Q: The target is dihydroorotate dehydrogenase from Alphaproteobacteria: MKNTIYKILRETEWKNFQSENIFTGSVHDKRDGFIHMSANTQLMGTLDKHYVDIKTIILAQFDAKLLQGVKWEISRGGEKFPHIYGTLTASALKQYWTLEAGENSRFTLPKNI

The starting nanobody, numbered sequentially along its chain, is: QVQLQESGGGLVQAGGSLRLSCAASEHTQNILNMGWFRQAPGKEREFVAAINWFNGTTYYADSVKGRFTISRDNAKRTQYLQMSSLKPEDTAVYYCAASTINEGATDSSGYDYWGQGTQVTVSS

Computed backbone of the complex, before any changes:
Amino acid sequence: MKNTIYKILRETEWKNFQSENIFTGSVHDKRDGFIHMSANTQLMGTLDKHYVDIKTIILAQFDAKLLQGVKWEISRGGEKFPHIYGTLTASALKQYWTLEAGENSRFTLPKNI
Amino acid sequence: QVQLQESGGGLVQAGGSLRLSCAASEHTQNILNMGWFRQAPGKEREFVAAINWFNGTTYYADSVKGRFTISRDNAKRTQYLQMSSLKPEDTAVYYCAASTINEGATDSSGYDYWGQGTQVTVSS
């Protein structure tokens, strides 16, 4: 899935997105001035680093071609991450999963992501 | 994998009402759209109505606007099609459909899971 990028959302963020059809960013995203996104290969690193004590997350897959302001920028560690200078829209949402942390407090990603 | 179970079809006189139900089995993938399609004898399958489960947006074929209402009950994983002011031309097999991927709500090609169909017959 070369054109798909992902956002990990908390339940309250997801509910706001559903009600408004638009996601303007987490608190962290707004502080930095862009929405932090992930490629599929970057998801476990992000979960392990930022979601350690979180029981439930929503993994949302987006079609990057339907988003405005997508930039792949180098982050700490030298790897490029997709950043959104703009918003996530409901029309760009391809699919989503509700994931629960397992016994070891780690998430299991859906197959074929 | 999603399994869909339809109910509520039957015989009704013109001007009458029916309510179709479609329940989705429990599954690990979240449903994004659910819809209804119908096929009359000698005709191609056609879109009737759909509902987006992310935001509740509804879609209707022009031929049913104002007469049919689609709704959902998320806790029961069930969609409903309330059909009112039924006409003989509404006679068809009605199919419930579901999609976990956003490839358009009104096109049958965007749906991965299908019910077996329920017959609706509207007599004059």
């Amino acid at each position: 899935m070369k054109n798909t990028i992902y956002k990990i959302l908390r339940e309250t963020e997801w509910k706001n997105f559903q009600s408004e059809n638009i996601f303007t960013g987490s608190v962290h995203d707004k502080r930095d001035g862009f929405i932090h996104m992930s490629a599929n290969t970057q998801l476990m690193g992000t979960l392990d680093k930022h979601y350690v004590d979180i029981k439930t997350i929503i993994l949302a897959q987006f079609d990057a071609k339907l988003l405005q302001g997508v930039k792949w920028e180098i982050s700490r560690g030298g790897e490029k991450f997709p950043h959104i200078y703009g918003t996530l829209t409901a029309s760009a949402l391809k699919q989503y999963w509700t994931l629960e942390a397992g016994e070891n407090s780690r998430f299991t990603l859906p197959k074929n992501i | 994998q999603v399994q869909l179970q339809e109910s509520g079809g039957g015989l009704v006189q013109a001007g009458g009402s029916l309510r179709l139900s479609c329940a989705a089995s429990e599954h690990t993938q979240n449903i994004l759209n659910m819809g209804w399609f119908r096929q009359a004898p000698g005709k191609e399958r056609e879109f009737v109505a759909a509902i987006n489960w992310f935001n509740g947006t509804t879609y209707y074929a022009d031929s049913v606007k104002g007469r049919f209402t689609i709704s959902r009950d998320n806790a029961k994983r069930t969609q409903y099609l309330q059909m009112s002011s039924l006409k003989p031309e509404d006679t068809a097999v009605y199919y419930c459909a579901a999609s976990t991927i956003n490839e358009g709500a009104t096109d049958s090609s965007g749906y991965d899971y299908w019910g077996q169909g329920t017959q609706v017959t509207v007599s004059s």

A: All structures and binding effects described here are computed predictions, not laboratory measurements.

Q: What does N55S do in the binder's CDR2?

A: It is predicted to boost binding, and this candidate becomes the reference, the design that further edits build on. Asn55 hydrogen-bonds to target Asn21 through its side chain, whereas Ser55 does so through its backbone. Binder Ile101 also gains packing against target Gln95. The shorter side chain may let the loop settle closer.

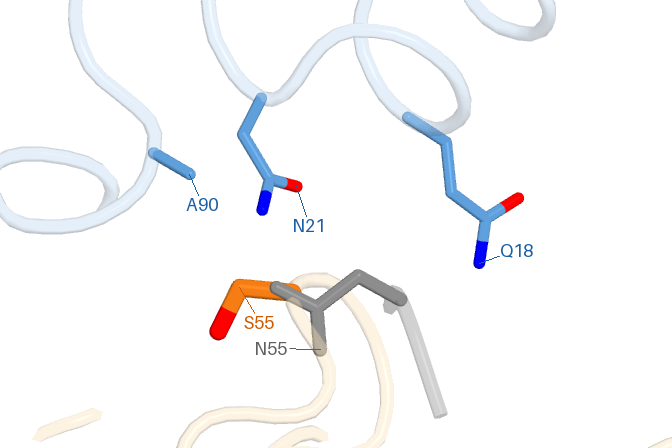
N55S with target Gln18, Asn21 and Ala90; close-ups show the old side chain in gray, the new one in orange and target residues in blue. In every panel, a dashed line is a polar contact in that particular model; the text follows the consensus of the predictions, so the two can differ.

Q: How does N102V in CDR3 fare?

A: The candidate is expected to be a far weaker binder. Asn102 hydrogen-bonds to the backbone of target Leu93, and it both pairs backbone to backbone with target Lys94 and rests against it. With valine, no reliable binding arrangement emerges. Its branched, nonpolar side chain cannot form hydrogen bonds, which probably removes an anchor.

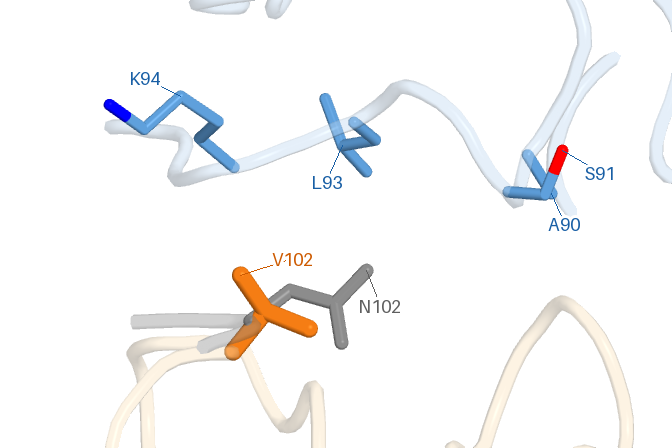
N102V with target Ala90, Ser91, Leu93 and Lys94.

Q: What about F54D in CDR2?

A: It is far inferior by the score. Phe54 nestles among target Trp14, Phe17, Gln18, Ala90 and Leu93, a largely hydrophobic patch. The aspartate candidate cannot be placed on the target with confidence, plausibly because a short, charged group covers little of that patch and is costly to take out of water.

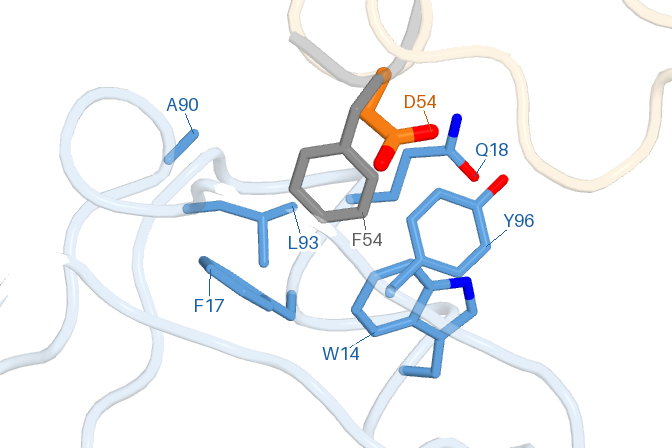
F54D laid onto the earlier design's pose, with target Trp14, Phe17, Gln18, Ala90, Leu93 and Tyr96.

Q: And F54N at the same position?

A: This edit is predicted to diminish binding greatly. The phenyl ring that lies against the target's helices is gone, and the binder's placement is again uncertain. Asparagine is neutral, so charge alone is unlikely to explain the aspartate result. The missing nonpolar ring is the likelier common cause.

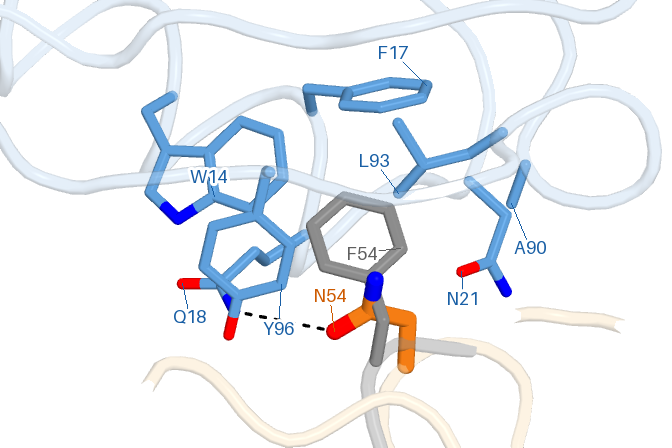
F54N with target Trp14, Phe17, Gln18, Asn21, Ala90, Leu93 and Tyr96.

Q: How does S55L compare with the reference?

A: It is inferior by the score, so serine stays. Leu55 leans on target Asn21 and Ala90 but lacks the backbone hydrogen bond that Ser55 makes to Asn21. The added packing apparently does not repay that loss.

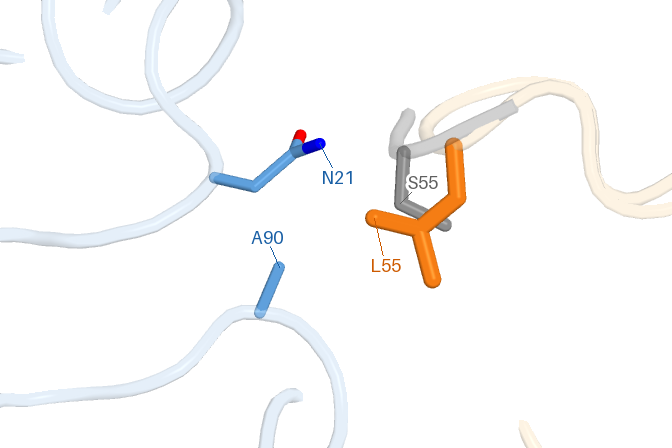
S55L with target Asn21 and Ala90.

Q: What happens with L32N in CDR1?

A: A much weaker binder is expected. Leu32 lies against Gln95 and Tyr96 on a target strand, while the asparagine candidate has no dependable predicted complex. Asparagine is roughly similar in shape but polar, which suggests that this contact needs a nonpolar surface.

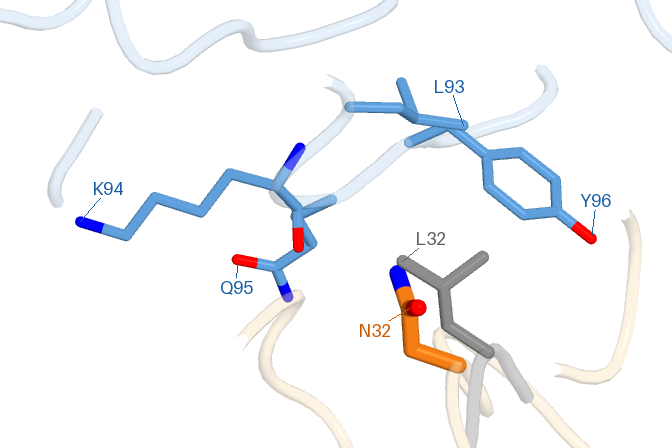
L32N laid onto the earlier design's pose, with target Leu93, Lys94, Gln95 and Tyr96.

Q: And L32M?

A: This candidate is expected to be a stronger binder and becomes the reference, with Ser55 retained. Met32 keeps leucine's contacts with target Gln95 and Tyr96 and also reaches Leu93. Methionine is still nonpolar but longer and more flexible, so it probably follows the target's surface more closely.

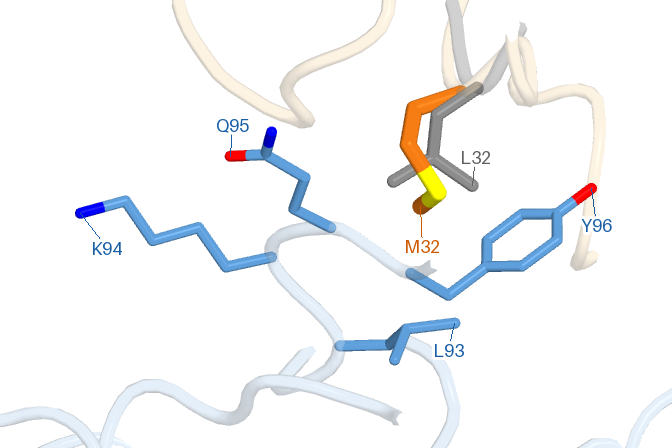
L32M with target Leu93, Lys94, Gln95 and Tyr96.

Q: What is the effect of S55D?

A: It is predicted to diminish binding and is not kept. Asp55 only grazes target Asn21 and Ala90, and serine's backbone hydrogen bond to Asn21 disappears. A carboxylate with no positive partner may favor water over a close approach to the target.

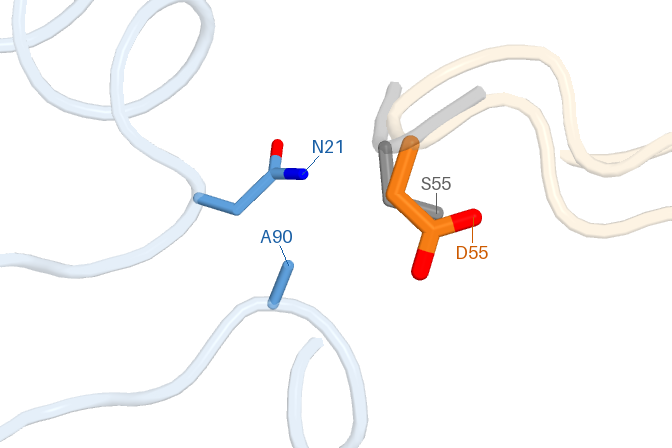
S55D with target Asn21 and Ala90.

Q: How does F54Y turn out?

A: By the score, it is far inferior. Tyr54 hydrogen-bonds to target Gln18 and Tyr96, packs against Gln18, Leu93 and Tyr96, and bonds through its backbone to Asn21. However, it gives up phenylalanine's packing with target Trp14, Phe17 and Ala90. Binder Ser55 also trades its bond to Asn21 for contact with target Ser91. The hydroxyl seems to draw the ring off its hydrophobic seat, at a cost the new bonds do not cover.

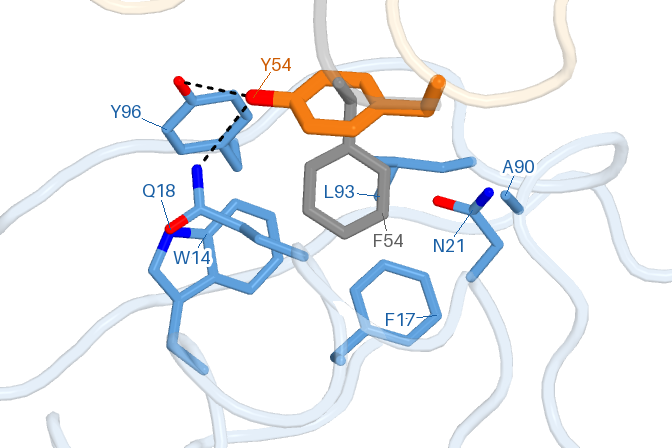
F54Y with target Trp14, Phe17, Gln18, Asn21, Ala90, Leu93 and Tyr96.

Q: What about the paired CDR1 edits I31W/N33L?

A: The candidate is superior by the score, and both edits join the reference. Position 31 only brushes target Tyr96, whether as isoleucine or tryptophan, and neither asparagine nor leucine at 33 has a lasting target contact. The contacts do not explain the gain, and neither edit can be credited alone.

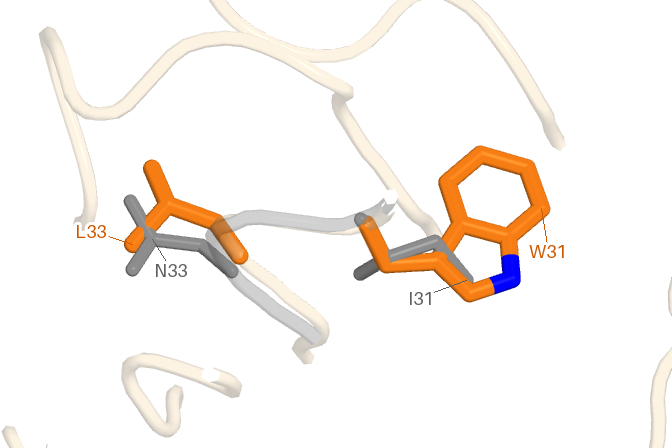
I31W/N33L, with no target residue close enough to be drawn.

Q: What does I101V do in CDR3?

A: Predicted binding is about unchanged, and the reference keeps isoleucine. Ile101 sits against target Lys94 and Gln95, while valine, one carbon smaller, retains only Lys94. The Gln95 contact therefore appears to add little at this position.

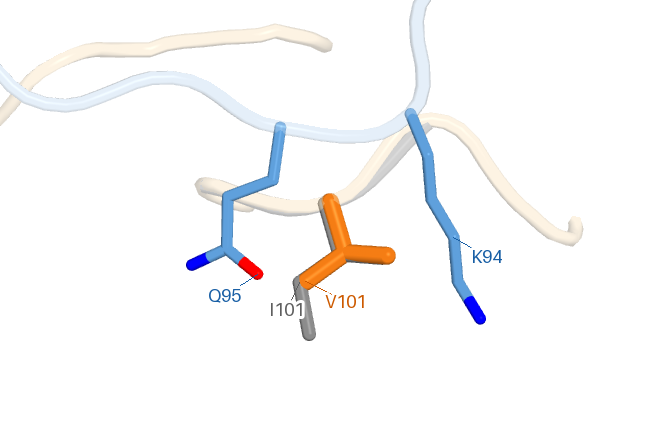
I101V with target Lys94 and Gln95.

Q: And N30I in CDR1?

A: It is predicted to diminish binding sharply. Both Asn30 and Ile30 rest on target Tyr96, but over in CDR3, binder Ile101 loses its packing with target Lys94. The branched, nonpolar replacement may shift how the whole binder sits, though the local contacts do not account for so large a drop.

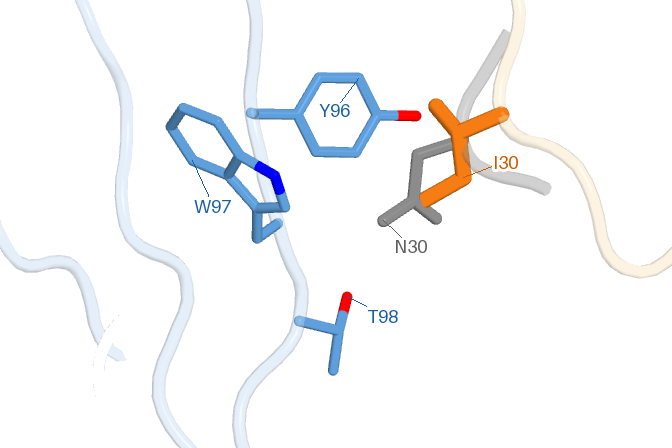
N30I with target Tyr96, Trp97 and Thr98.

Q: How does S55L fare on the current reference?

A: The candidate is expected to be a weaker binder, as before. Leu55 exchanges the backbone hydrogen bond to target Asn21 for packing against Asn21, Ala90 and Ser91. Meanwhile, binder Met32 loses target Gln95 and binder Ile101 loses target Lys94. Extra bulk here may tilt the other loops away from the strand.

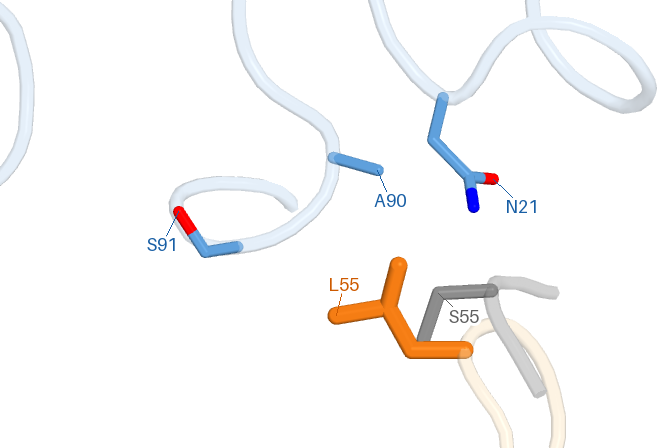
S55L with target Asn21, Ala90 and Ser91.

Q: What comes of E103Q in CDR3?

A: It is roughly level by the score, so Glu103 remains. Glutamate forms a salt bridge with target Lys94, whereas neutral glutamine hardly meets that residue. The bridge seems to contribute little overall, as is common when water competes for the charges.

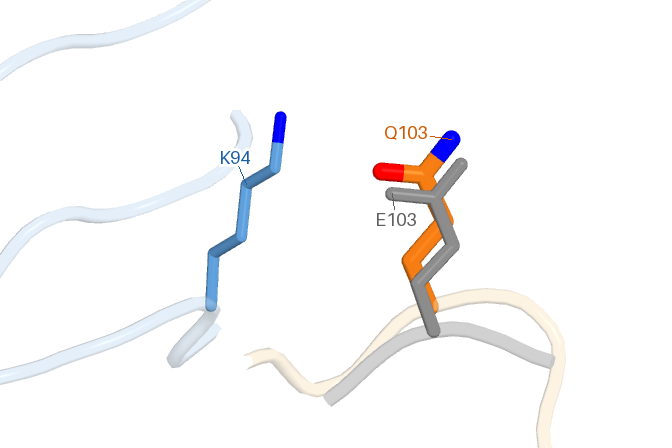
E103Q with target Lys94.

Q: What about S55G?

A: This candidate is inferior by the score. Gly55 makes only glancing contact with target Asn21 and Ala90, and the hydrogen bond to Asn21 is lost even though it uses the binder's backbone. Small size alone seems insufficient: serine may hold the loop in a shape that flexible glycine does not maintain.

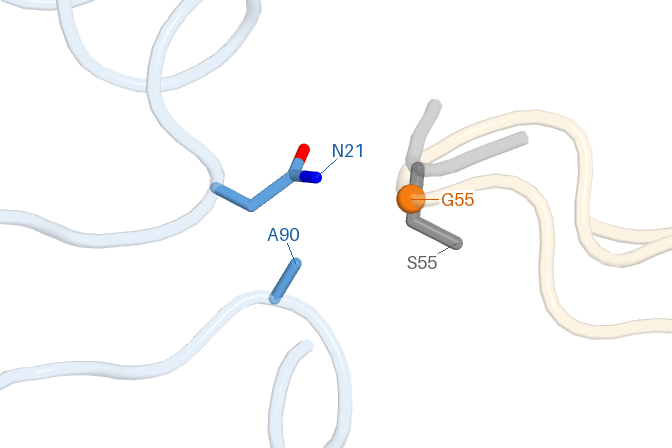
S55G with target Asn21 and Ala90.

Q: How does W53D in CDR2 compare?

A: It is predicted to boost binding and is carried into the reference. Trp53 and Asp53 each just skim target Gln18, so the contacts leave the gain unexplained. A large aromatic side chain does not appear necessary here.

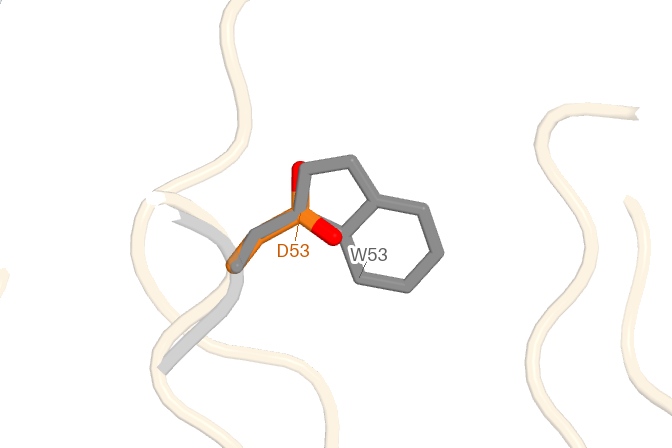
W53D, with no target residue close enough to be drawn.

Q: And S55R?

A: The candidate is expected to be a far weaker binder. Arg55 lies against target Ala90 and Ser91 in place of serine's backbone bond to Asn21. Binder Asn30 also loses a hydrogen bond that it makes in the reference to the backbone of target Tyr96. Accommodating the long, charged side chain may disturb the interface as far away as CDR1.

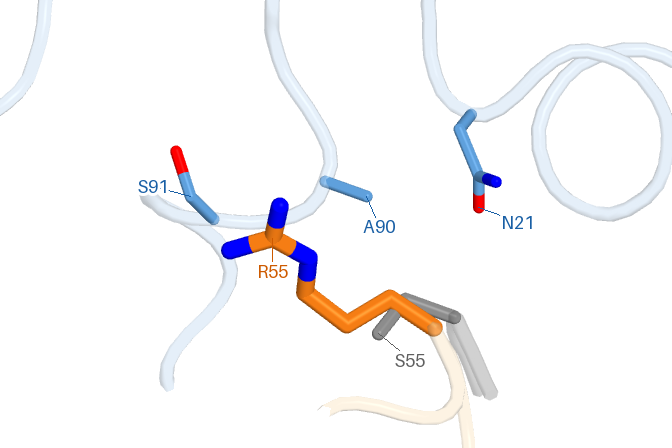
S55R with target Asn21, Ala90 and Ser91.

Q: Which design is best overall?

A: The one carrying I31W/L32M/N33L/W53D/N55S is far superior to the start by the score, and its interface is predicted with confidence. Its sequence is: QVQLQESGGGLVQAGGSLRLSCAASEHTQNWMLMGWFRQAPGKEREFVAAINDFSGTTYYADSVKGRFTISRDNAKRTQYLQMSSLKPEDTAVYYCAASTINEGATDSSGYDYWGQGTQVTVSS

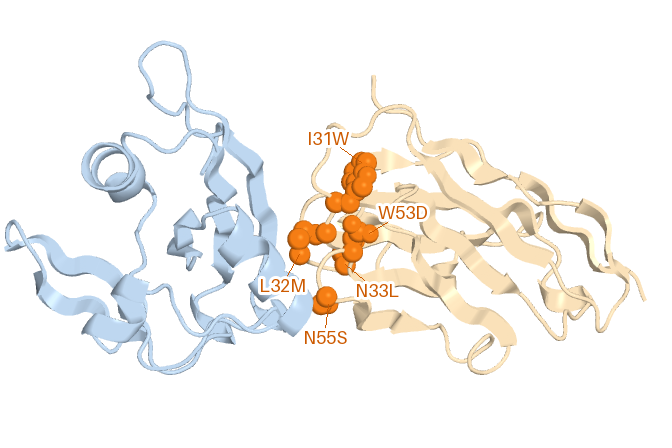
The whole final complex, with the target in pale blue, the binder in pale orange and side chains that differ from the start as orange spheres.

Q: What does this target want from a binder?

A: In CDR2, the predictions favor phenylalanine at 54, seated among target Trp14, Phe17, Gln18, Ala90 and Leu93. Beside it they favor serine at 55, whose backbone bonds to target Asn21.

The other loops hold the target stretch from Leu93 to Tyr96. A flexible, nonpolar methionine at binder position 32 spans it, while asparagines at 102 and 30 hydrogen-bond to its backbone at either end. Binder Thr100 adds a hydrogen bond to target Gln95, and Ile101 adds packing. Valine at 101 and glutamine at 103 are tolerated. Binder Asp53 and the Trp31/Leu33 pair are also favored, for reasons the contacts do not reveal.

The predictions argue against polar groups at 54, even tyrosine's hydroxyl, against asparagine at 32, and against branched, nonpolar replacements at 30 or 102. At 55, they disfavor bulk, charge and glycine alike.